# Mutating a nanobody against uroporphyrinogen-III synthase

Target, uroporphyrinogen-III synthase: MNQANQLVDLIRKYNGIPYVAPTIELRPCQNKKKILKILNRIFNTQIDYLIFKSVNAVFFFLSCLHSLHQKENFLKKLNKANIIAIGPKTNAELKNNGIMASLIPNKYNSEGIFETLKEKNLMGKIVVIPQPKKIRNSLAKKLRDFGAKVFTIPVYEITLPKDYFKVLTLIRDIINGKINIITFTSSSSAINLVRVARKNKLDIELRKSLNKCMIAVIGPVTQKTLENLGVKSNIIPKEYTIEAMINSLIKFLNQEREKD

Starting nanobody: QVQLQESGGGLVQPGGSLRLSCAASGRISDNYRMSWFRQAPGKEREFVATAFWNARATFYADSVQGRFTVSRDNAKNTVYLQMNSLKPEDTAVYYCAIRNGGVGDGAKRYWGQGTQVTVSS

A model of the two together, with the target as the first chain:
């Protein structure tokens, strides 16, 4: 039995409706002409640094290159470039696609990337950063301030779910006590839930109701995000995977059935 | 140190109802959880229901689902088991148990002395 079936069975035993916490939607960027223009400018240069700030950036960038028939051309440009992965999970995604990162920062965030690169001479260096559309990129600004020529490539979008009413219905179900157990697999899903509630003047009630639920989070970043939103999480796994989170929740709930 | 006292047991006819209480005393955290177990003559002790610190998270054995309801009064540190549509097979000594404190490993479980429930014609 897989993990999703175990969670559904557990929710049924607590008389809950299986309810997936809402997530933001990640879409491939639709403006392929703009991306091609950026790539053409890059092909006229020697890439010094290629920076991947997430697993999603790797996935959507390579998918975008494939759909534009530019993957092989771009990979040829990488033979002299320093490829930076923000962390081990991003490096693993690159490795699965035959790409070896040359650098992983000590801190797995944009500040760690900047600290690694500020020790180098960035004047006139070409830096390429695949990223979500419409994201202010403080790393790109800092690198430009140090003299780099930075190309940001908008390879996917972070949007609200198409069914905004579904997110609002979830908020009302939480407030009305229909939801007993909530899982958060990302900080973005927690932020989006509160953002939608705030737009509908339900954020205070949502926060109070969330604190009455049993809350499992995938890891410390999500836990901290919830704390900043005034919500206390209850279950956090030792390993930061969906499988480990679900197993920790199942173990916690099942231990009460034991005689000892 | 936590002590538990069950009450509300008794003799009832099939189809009847009883309400059991379990009062906890001593140093009780906000994150306590209480469970009901029962032991019929000649059988092993079996799980009946759990109430977590939020009243919405409750858990029932299949044999009592829909007939039994667990609830709690946090002001009194008391958990209730409302037993409806009672059957002769519900006859048992009912025990409450508490885990006092957080969600991590190692919270010790404490047991009450039990209260007899008898369902017979």
């Amino acid at each position: 039995m897989n993990q999703a079936n175990q969670l559904v069975d557990l929710i049924r035993k607590y008389n809950g409706i299986p309810y997936v916490a809402p997530t933001i939607e990640l879409r491939p960027c639709q403006n392929k002409k703009k991306i091609l223009k950026i790539l053409n400018r890059i092909f006229n240069t020697q890439i010094d640094y290629l920076i991947f700030k997430s697993v999603n950036a790797v996935f959507f960038f390579l998918s975008c290159l494939h759909s534009l028939h530019q993957k092989e051309n771009f990979l040829k440009k990488l033979n002299k470039a320093n490829i930076i992965a923000i962390g081990p999970k991003t490096n693993a995604e690159l490795k699965n696609n035959g790409i070896m990162a040359s650098l992983i920062p000590n801190k797995y965030n944009s500040e760690g990337i900047f600290e690694t690169l500020k020790e180098k001479n960035l004047m006139g260096k070409i830096v390429v950063i695949p990223q979500p559309k419409k994201i202010r990129n403080s790393l790109a600004k800092k690198l430009r301030d140090f003299g780099a020529k930075v190309f940001t490539i908008p390879v996917y979008e972070i949007t609200l779910p198409k069914d905004y009413f579904k997110v609002l219905t979830l908020i009302r179900d939480i407030i009305n006590g229909k939801i007993n157990i909530i899982t958060f697999t990302s900080s973005s899903s927690a932020i989006n839930l509160v953002r939608v509630a705030r737009k509908n003047k339900l954020d205070i009630e949502l926060r109070k109701s969330l604190n009455k639920c049993m809350i499992a989070v995938i890891g410390p970043v999500t836990q901290k995000t919830l704390e900043n939103l005034g919500v206390k999480s209850n279950i956090i796994p030792k390993e930061y995977t969906i499988e480990a989170m679900i197993n920790s929740l199942i173990k916690f709930l099942n231990q009460e059935r034991e005689k000892d | 140190q936590v002590q538990l006292q069950e009450s509300g047991g008794g003799l009832v006819q099939p189809g009847g109802s009883l309400r059991l209480s379990c009062a906890a005393s001593g140093r009780i955290s906000d994150n306590y959880r209480m469970s009901w177990f029962r032991q019929a003559p000649g059988k092993e002790r079996e799980f009946v229901a759990t109430a977590f610190w939020n009243a919405r998270a409750t858990f029932y054995a299949d044999s009592v689902q829909g007939r039994f309801t667990v609830s709690r009064d946090n002001a009194k540190n008391t958990v209730y088991l409302q037993m409806n549509s009672l059957k002769p097979e519900d006859t048992a000594v009912y025990y409450c148990a508490i885990r006092n404190g957080g969600v991590g490993d190692g919270a010790k479980r404490y047991w009450g002395q039990g209260t007899q429930v008898t369902v017979s014609s």

The nanobody sits against the target's C-terminal helix and tail, from Lys251 to Asp260, and reaches nearby Tyr14, Asn180, Met214 and Asn234. The target's Glu256 forms salt bridges with the binder's Arg33, Arg99 and Arg109. Numbering is sequential along each chain rather than by an antibody scheme.

All structures and binding outcomes here are computational estimates, and none has been measured. Each round mutates the parent sequence, the best design so far, and is compared with it. Mutated residues belong to the binder, and the residues they contact belong to the target.

## Round 1

Ala57 in CDR2, which has no steady target contact, goes to Ile. The result is a predicted gain, and Ile57 joins the parent sequence. It packs against Asn180, Ile181 and Met214, while the binder's Arg56 gains a hydrogen bond to Asn180. The larger side chain probably reaches a partly hydrophobic patch that alanine leaves uncovered.

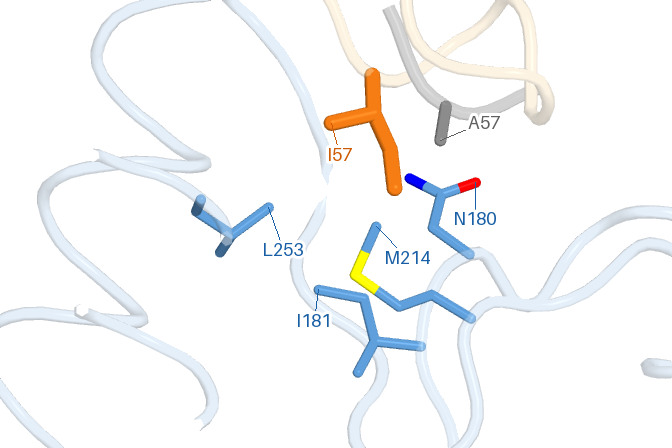
Ala57 to Ile beside Asn180, Ile181 and Met214, with the old side chain gray, the new one orange and target residues blue. In every panel, a dashed line is a polar contact in that particular model; only those that persist from model to model count as bonds in the text.

## Round 2

Arg56 to Tyr changes a CDR2 residue that hydrogen-bonds to Asn180 and the Gly177 backbone. The variant is inferior by the score and is dropped. Tyrosine only grazes those two residues, suggesting that a stiff ring cannot replace arginine's flexible reach and hydrogen-bond donors.

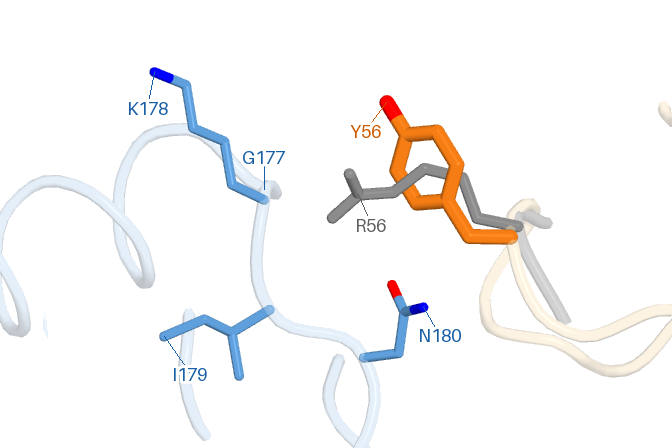
Arg56 to Tyr beside the target loop from Gly177 to Asn180.

## Round 3

Val103 in CDR3, lightly touching Asn234, Ile235 and Phe252, becomes Ser. The score is about level, so valine stays. Serine hydrogen-bonds to the Asn234 backbone and rests against Ile235, but these bonds may do little more than replace bonds to water.

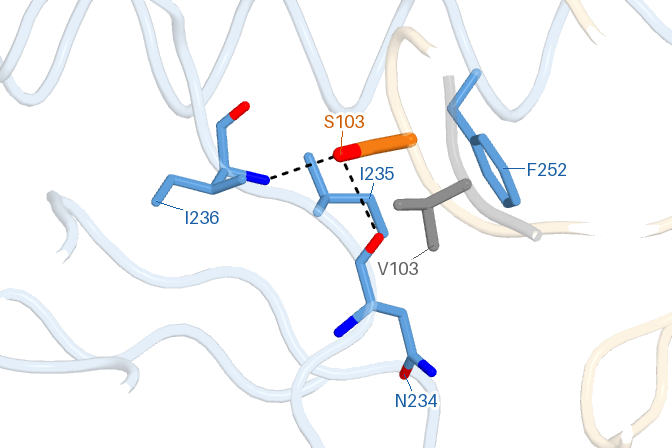
Val103 to Ser near target Asn234, Ile235 and Phe252.

## Round 4

This round combines Ile57 to Val, Gly104 to Asp and Ala107 to Gly. Ile57 packs on Asn180, Ile181 and Met214; in CDR3, Gly104 brushes Phe252 and Ala107 has no steady partner. Together they give a predicted loss, and none is kept.

Val57 no longer reaches Ile181, neither new CDR3 residue holds a contact, and the binder's Arg56 loses its bonds to Gly177 and Asn180. Reduced packing is a plausible cause, though the three effects cannot be separated.

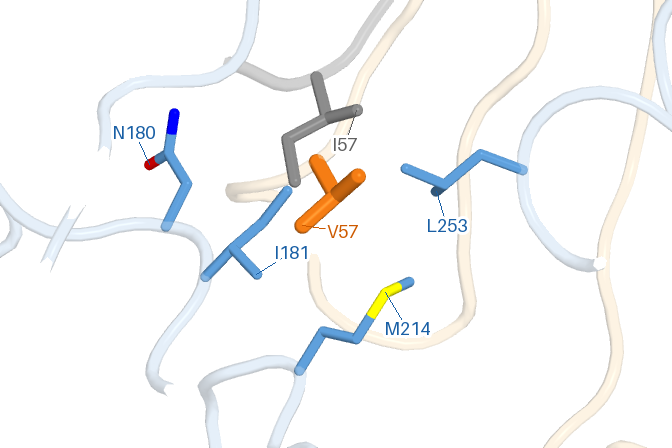
Ile57 to Val beside target Asn180, Ile181 and Met214.

## Round 5

Phe59 to Trp enlarges a CDR2 ring lying against Tyr14 and Leu253. Predicted binding is essentially unchanged, and Phe59 remains. Tryptophan has the same partners, so its extra surface apparently adds little.

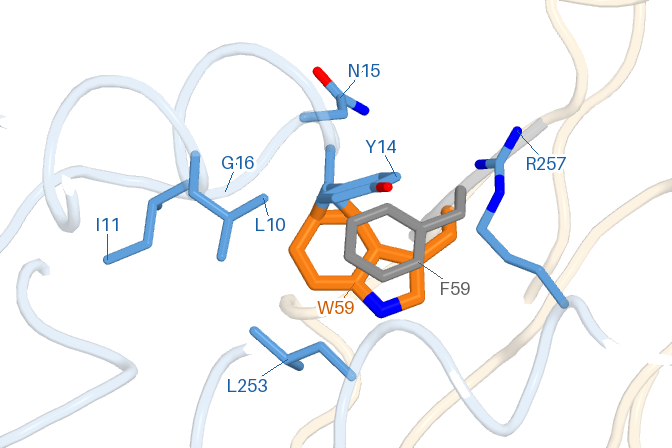
Phe59 to Trp near target Tyr14, Leu253 and Arg257.

## Round 6

The mutations are Arg33 to Met, Arg56 to Lys and Asp105 to Gln. Arg33 in CDR1 packs on Phe252 and pairs with Glu256, Arg56 bonds to Gly177 and Asn180, and Asp105 in CDR3 pairs with Lys251.

A large predicted loss rules the set out. The variant cannot be placed reliably on the target. Removing two salt-bridging charges may explain this, but no single mutation can be blamed.

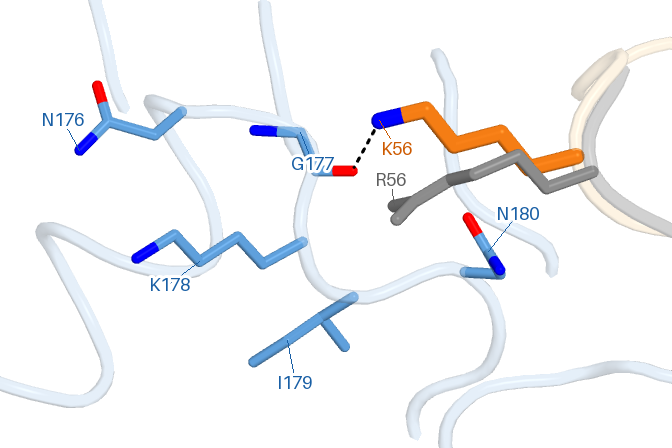
Arg56 to Lys near target Gly177 and Asn180.

## Round 7

Arg99 to Glu reverses a CDR3 charge. The arginine forms a salt bridge with Glu256, packs on Gln255 and hydrogen-bonds to the Asp260 backbone. This variant is far inferior by the score and is discarded. No dependable binding arrangement emerges. Losing arginine's contacts is the likely cause, perhaps compounded by repulsion from the acidic target residues.

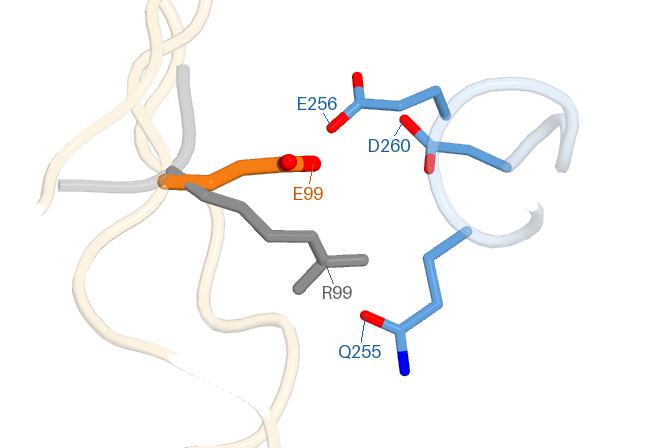
Arg99 to Glu with target Gln255, Glu256 and Asp260.

## Round 8

Ala55, a CDR2 residue without a steady target contact, becomes Pro. The variant is superior by the score and becomes the parent sequence. Proline has no steady contact either, and the binder's Arg56 loses its bond to Asn180, so contacts do not explain the result. Proline may stiffen the loop in a useful shape.

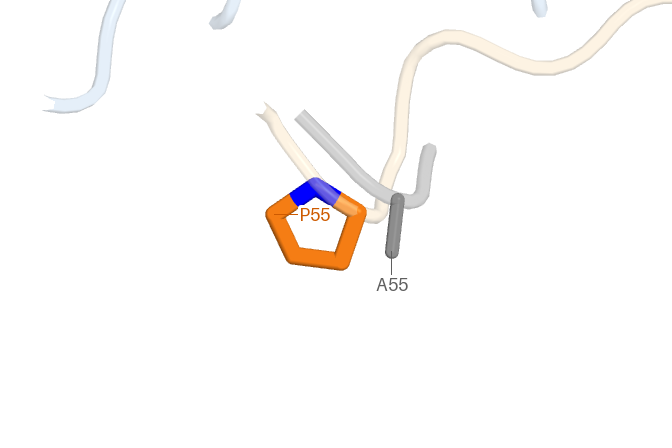
Ala55 to Pro, with no target residue close enough to draw.

## Round 9

Ser35 to Thr adds a methyl group to a CDR1 residue at the edge of contact with Glu256. There is no clear predicted change, and the parent sequence keeps serine. Thr35 hydrogen-bonds to Glu256, but lost packing by the binder's Phe37 and Arg109 may offset this.

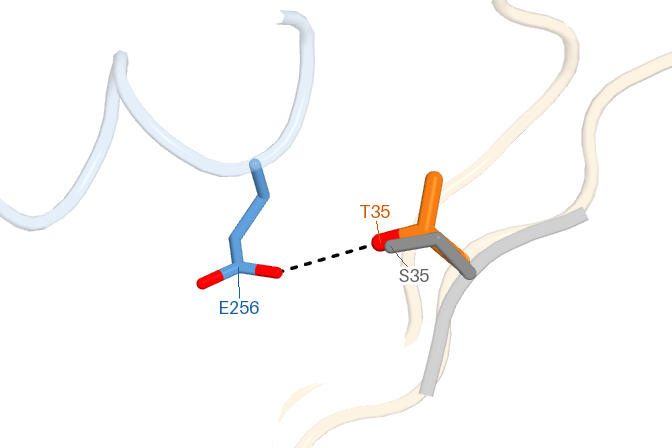
Ser35 to Thr beside target Glu256.

## Round 10

Arg33 to Gln, Phe52 to Tyr and Ile57 to Met are made together. Arg33 pairs with Glu256, Phe52 in CDR2 packs on Met214, Phe252, Leu253 and Glu256, and Ile57 covers Asn180, Ile181 and Met214. The predicted loss is large, and all three are dropped.

The binder shifts. Gln33 bonds to the Phe252 backbone, Tyr52 bonds to Gln255, and Met57 additionally reaches Tyr14. However, the salt bridges from position 33 to Glu256 and from the binder's Glu44 to Lys259 disappear. The new contacts seem a poor exchange, whichever mutation drives the shift.

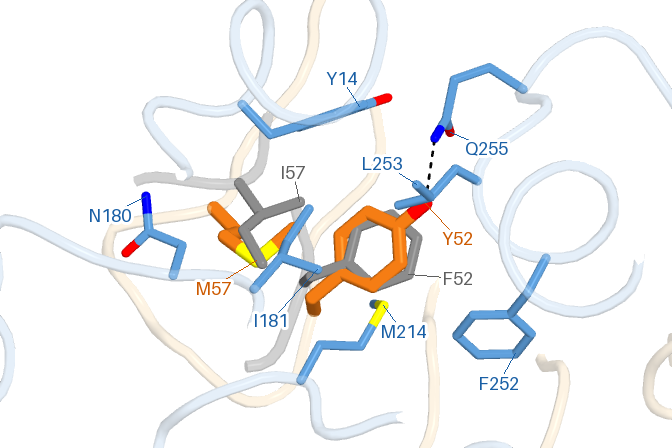
Phe52 to Tyr and Ile57 to Met near target Tyr14, Met214, Phe252 and Gln255.

## Round 11

CDR2 receives Phe52 to Ile, Asn54 to Leu and Phe59 to Met. Phe52 lies among Met214, Phe252, Leu253 and Glu256, Asn54 touches Asn180 and bonds to the Lys212 backbone, and Phe59 meets Tyr14 and Leu253. By the score the combination is far inferior, so the parent sequence stands.

Ile52 retains only Phe252 and Leu54 loses the hydrogen bond, while Met59 keeps its partners and adds Glu256. The damage therefore plausibly comes from positions 52 and 54, though neither is tested alone.

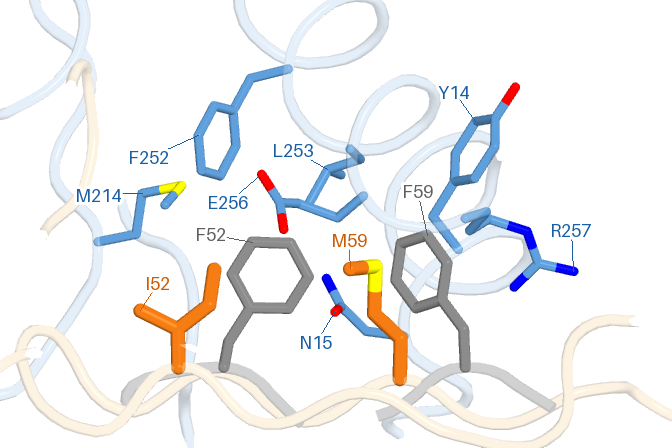
Phe59 to Met and Phe52 to Ile near target Tyr14, Met214, Phe252 and Leu253.

## Round 12

Arg99 to Val puts a short hydrophobic side chain in place of one that packs on Gln255 and pairs with Glu256. It brings a large predicted loss and is not kept. The complex has no trustworthy model. Since valine is uncharged, repulsion alone is unlikely to account for the losses at this position.

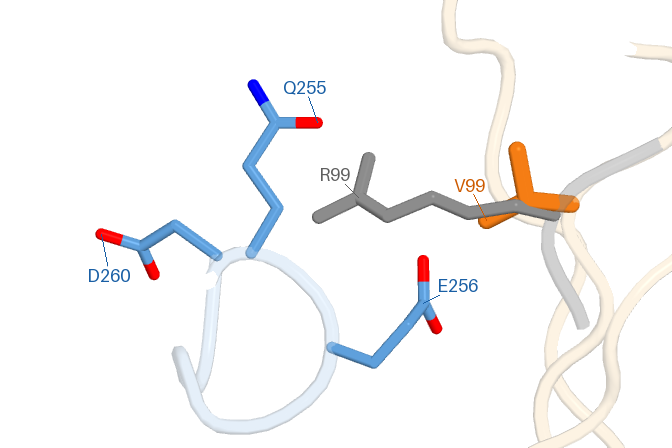
Arg99 to Val with target Gln255, Glu256 and Asp260.

## Round 13

Arg99 to Lys retains the positive charge facing Gln255 and Glu256. The variant is far inferior by the score, and arginine stays. Again the binder finds no reliable placement. Taken with Glu and Val, this suggests that the site needs arginine's reach and its flat guanidinium group, which can donate hydrogen bonds in several directions.

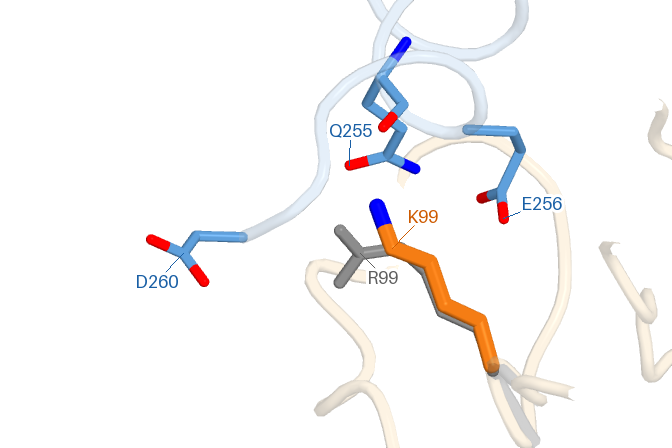
Arg99 to Lys, overlaid on the parent's pose, with target Gln255, Glu256 and Asp260.

## Round 14

Asn31 to Tyr and Ser35 to Thr in CDR1 accompany Thr50 to Pro in CDR2. Asn31 skims Asn234, Ser35 skims Glu256, and Thr50 packs on Glu256. The trio yields a predicted gain and enters the parent sequence.

Tyr31 hydrogen-bonds to the side chain and backbone of Asn211 and packs against Lys232. Thr35 bonds to Glu256, and Pro50 keeps the packing there. Thr35 alone made no clear difference in round 9, and Tyr31's new contacts are an appealing explanation, but Pro50 or the combination could be responsible.

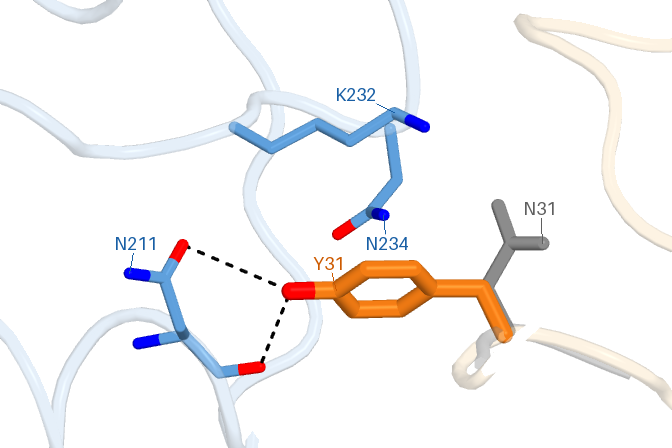
Asn31 to Tyr near target Asn211, Lys232 and Asn234.

## Round 15

Phe59, now resting on Tyr14 and Arg257, goes to Gln. A predicted loss follows, and phenylalanine is retained. Glutamine makes only glancing contact with Lys13, Tyr14 and Arg257. With tryptophan tolerated earlier, this patch seems to prefer a broad nonpolar face.

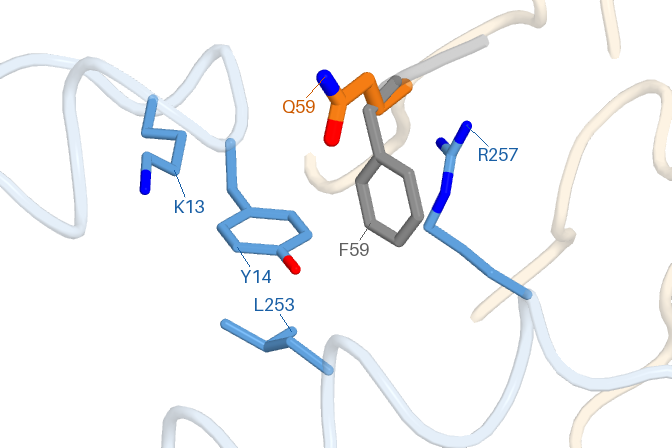
Phe59 to Gln near target Lys13, Tyr14 and Arg257.

## Round 16

Here the mutations are Phe52 to Trp, Asn54 to Tyr and Arg109 to Gly. Phe52 packs on Met214, Leu253 and Glu256, and Asn54 bonds to the Lys212 backbone. Arg109 in CDR3 pairs with Glu256 and bonds to the backbones of Glu256 and Glu258.

The set is dropped after a large predicted loss. With no credible model of the complex, crowding in CDR2 and removal of Arg109's bonds both remain possible causes.

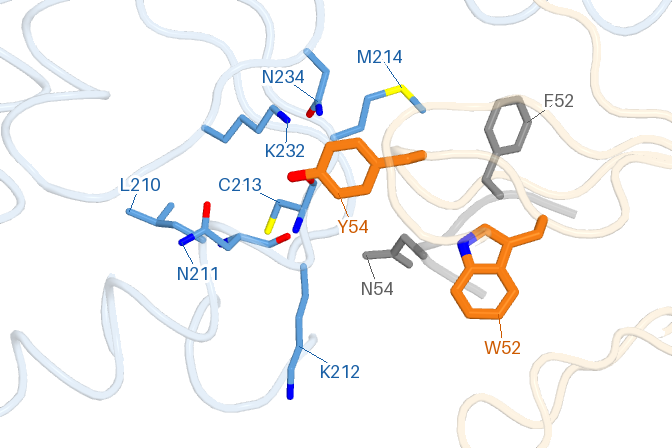
Asn54 to Tyr and Phe52 to Trp, overlaid on the parent's pose, near target Asn211, Lys212 and Met214.

## The resulting design and what the target wants

The best design comes from round 14 and carries Tyr31, Thr35, Pro50, Pro55 and Ile57. It shows a large predicted gain over the start, with moderate confidence in the modelled interface.

Final nanobody: QVQLQESGGGLVQPGGSLRLSCAASGRISDYYRMTWFRQAPGKEREFVAPAFWNPRITFYADSVQGRFTVSRDNAKNTVYLQMNSLKPEDTAVYYCAIRNGGVGDGAKRYWGQGTQVTVSS

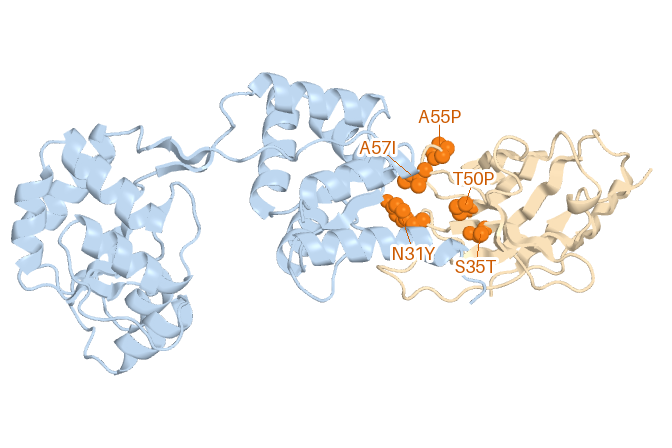
The final complex, with the target pale blue, the binder pale orange and the side chains that differ from the start as orange spheres.

The predictions favor arginines around the target's Glu256. The binder's Arg99 has the strongest support, since even lysine cannot stand in for it. Arg33 and Arg109 also appear important, although they were changed only in combinations. On the flanks, the binder's Asp105 and Glu44 pair with the target's Lys251 and Lys259.

In CDR2, the predictions favor hydrophobic packing: Ile57 against the target's Ile181 and Met214, an aromatic residue at 59 against Tyr14 and, less certainly, Phe52 against Met214 and Leu253. Beside these, Arg56 and probably Asn54 suit exposed target backbone, and proline suits position 55. Tyr31, reaching the target's Asn211, is favored as a set with Thr35 and Pro50.

The changes to avoid, by these predictions, are replacing Arg99, stripping salt bridges, putting tyrosine at 56 and trading the ring at 59 for a polar side chain. An added hydrogen bond, as at 35 or 103, does not by itself bring a predicted gain.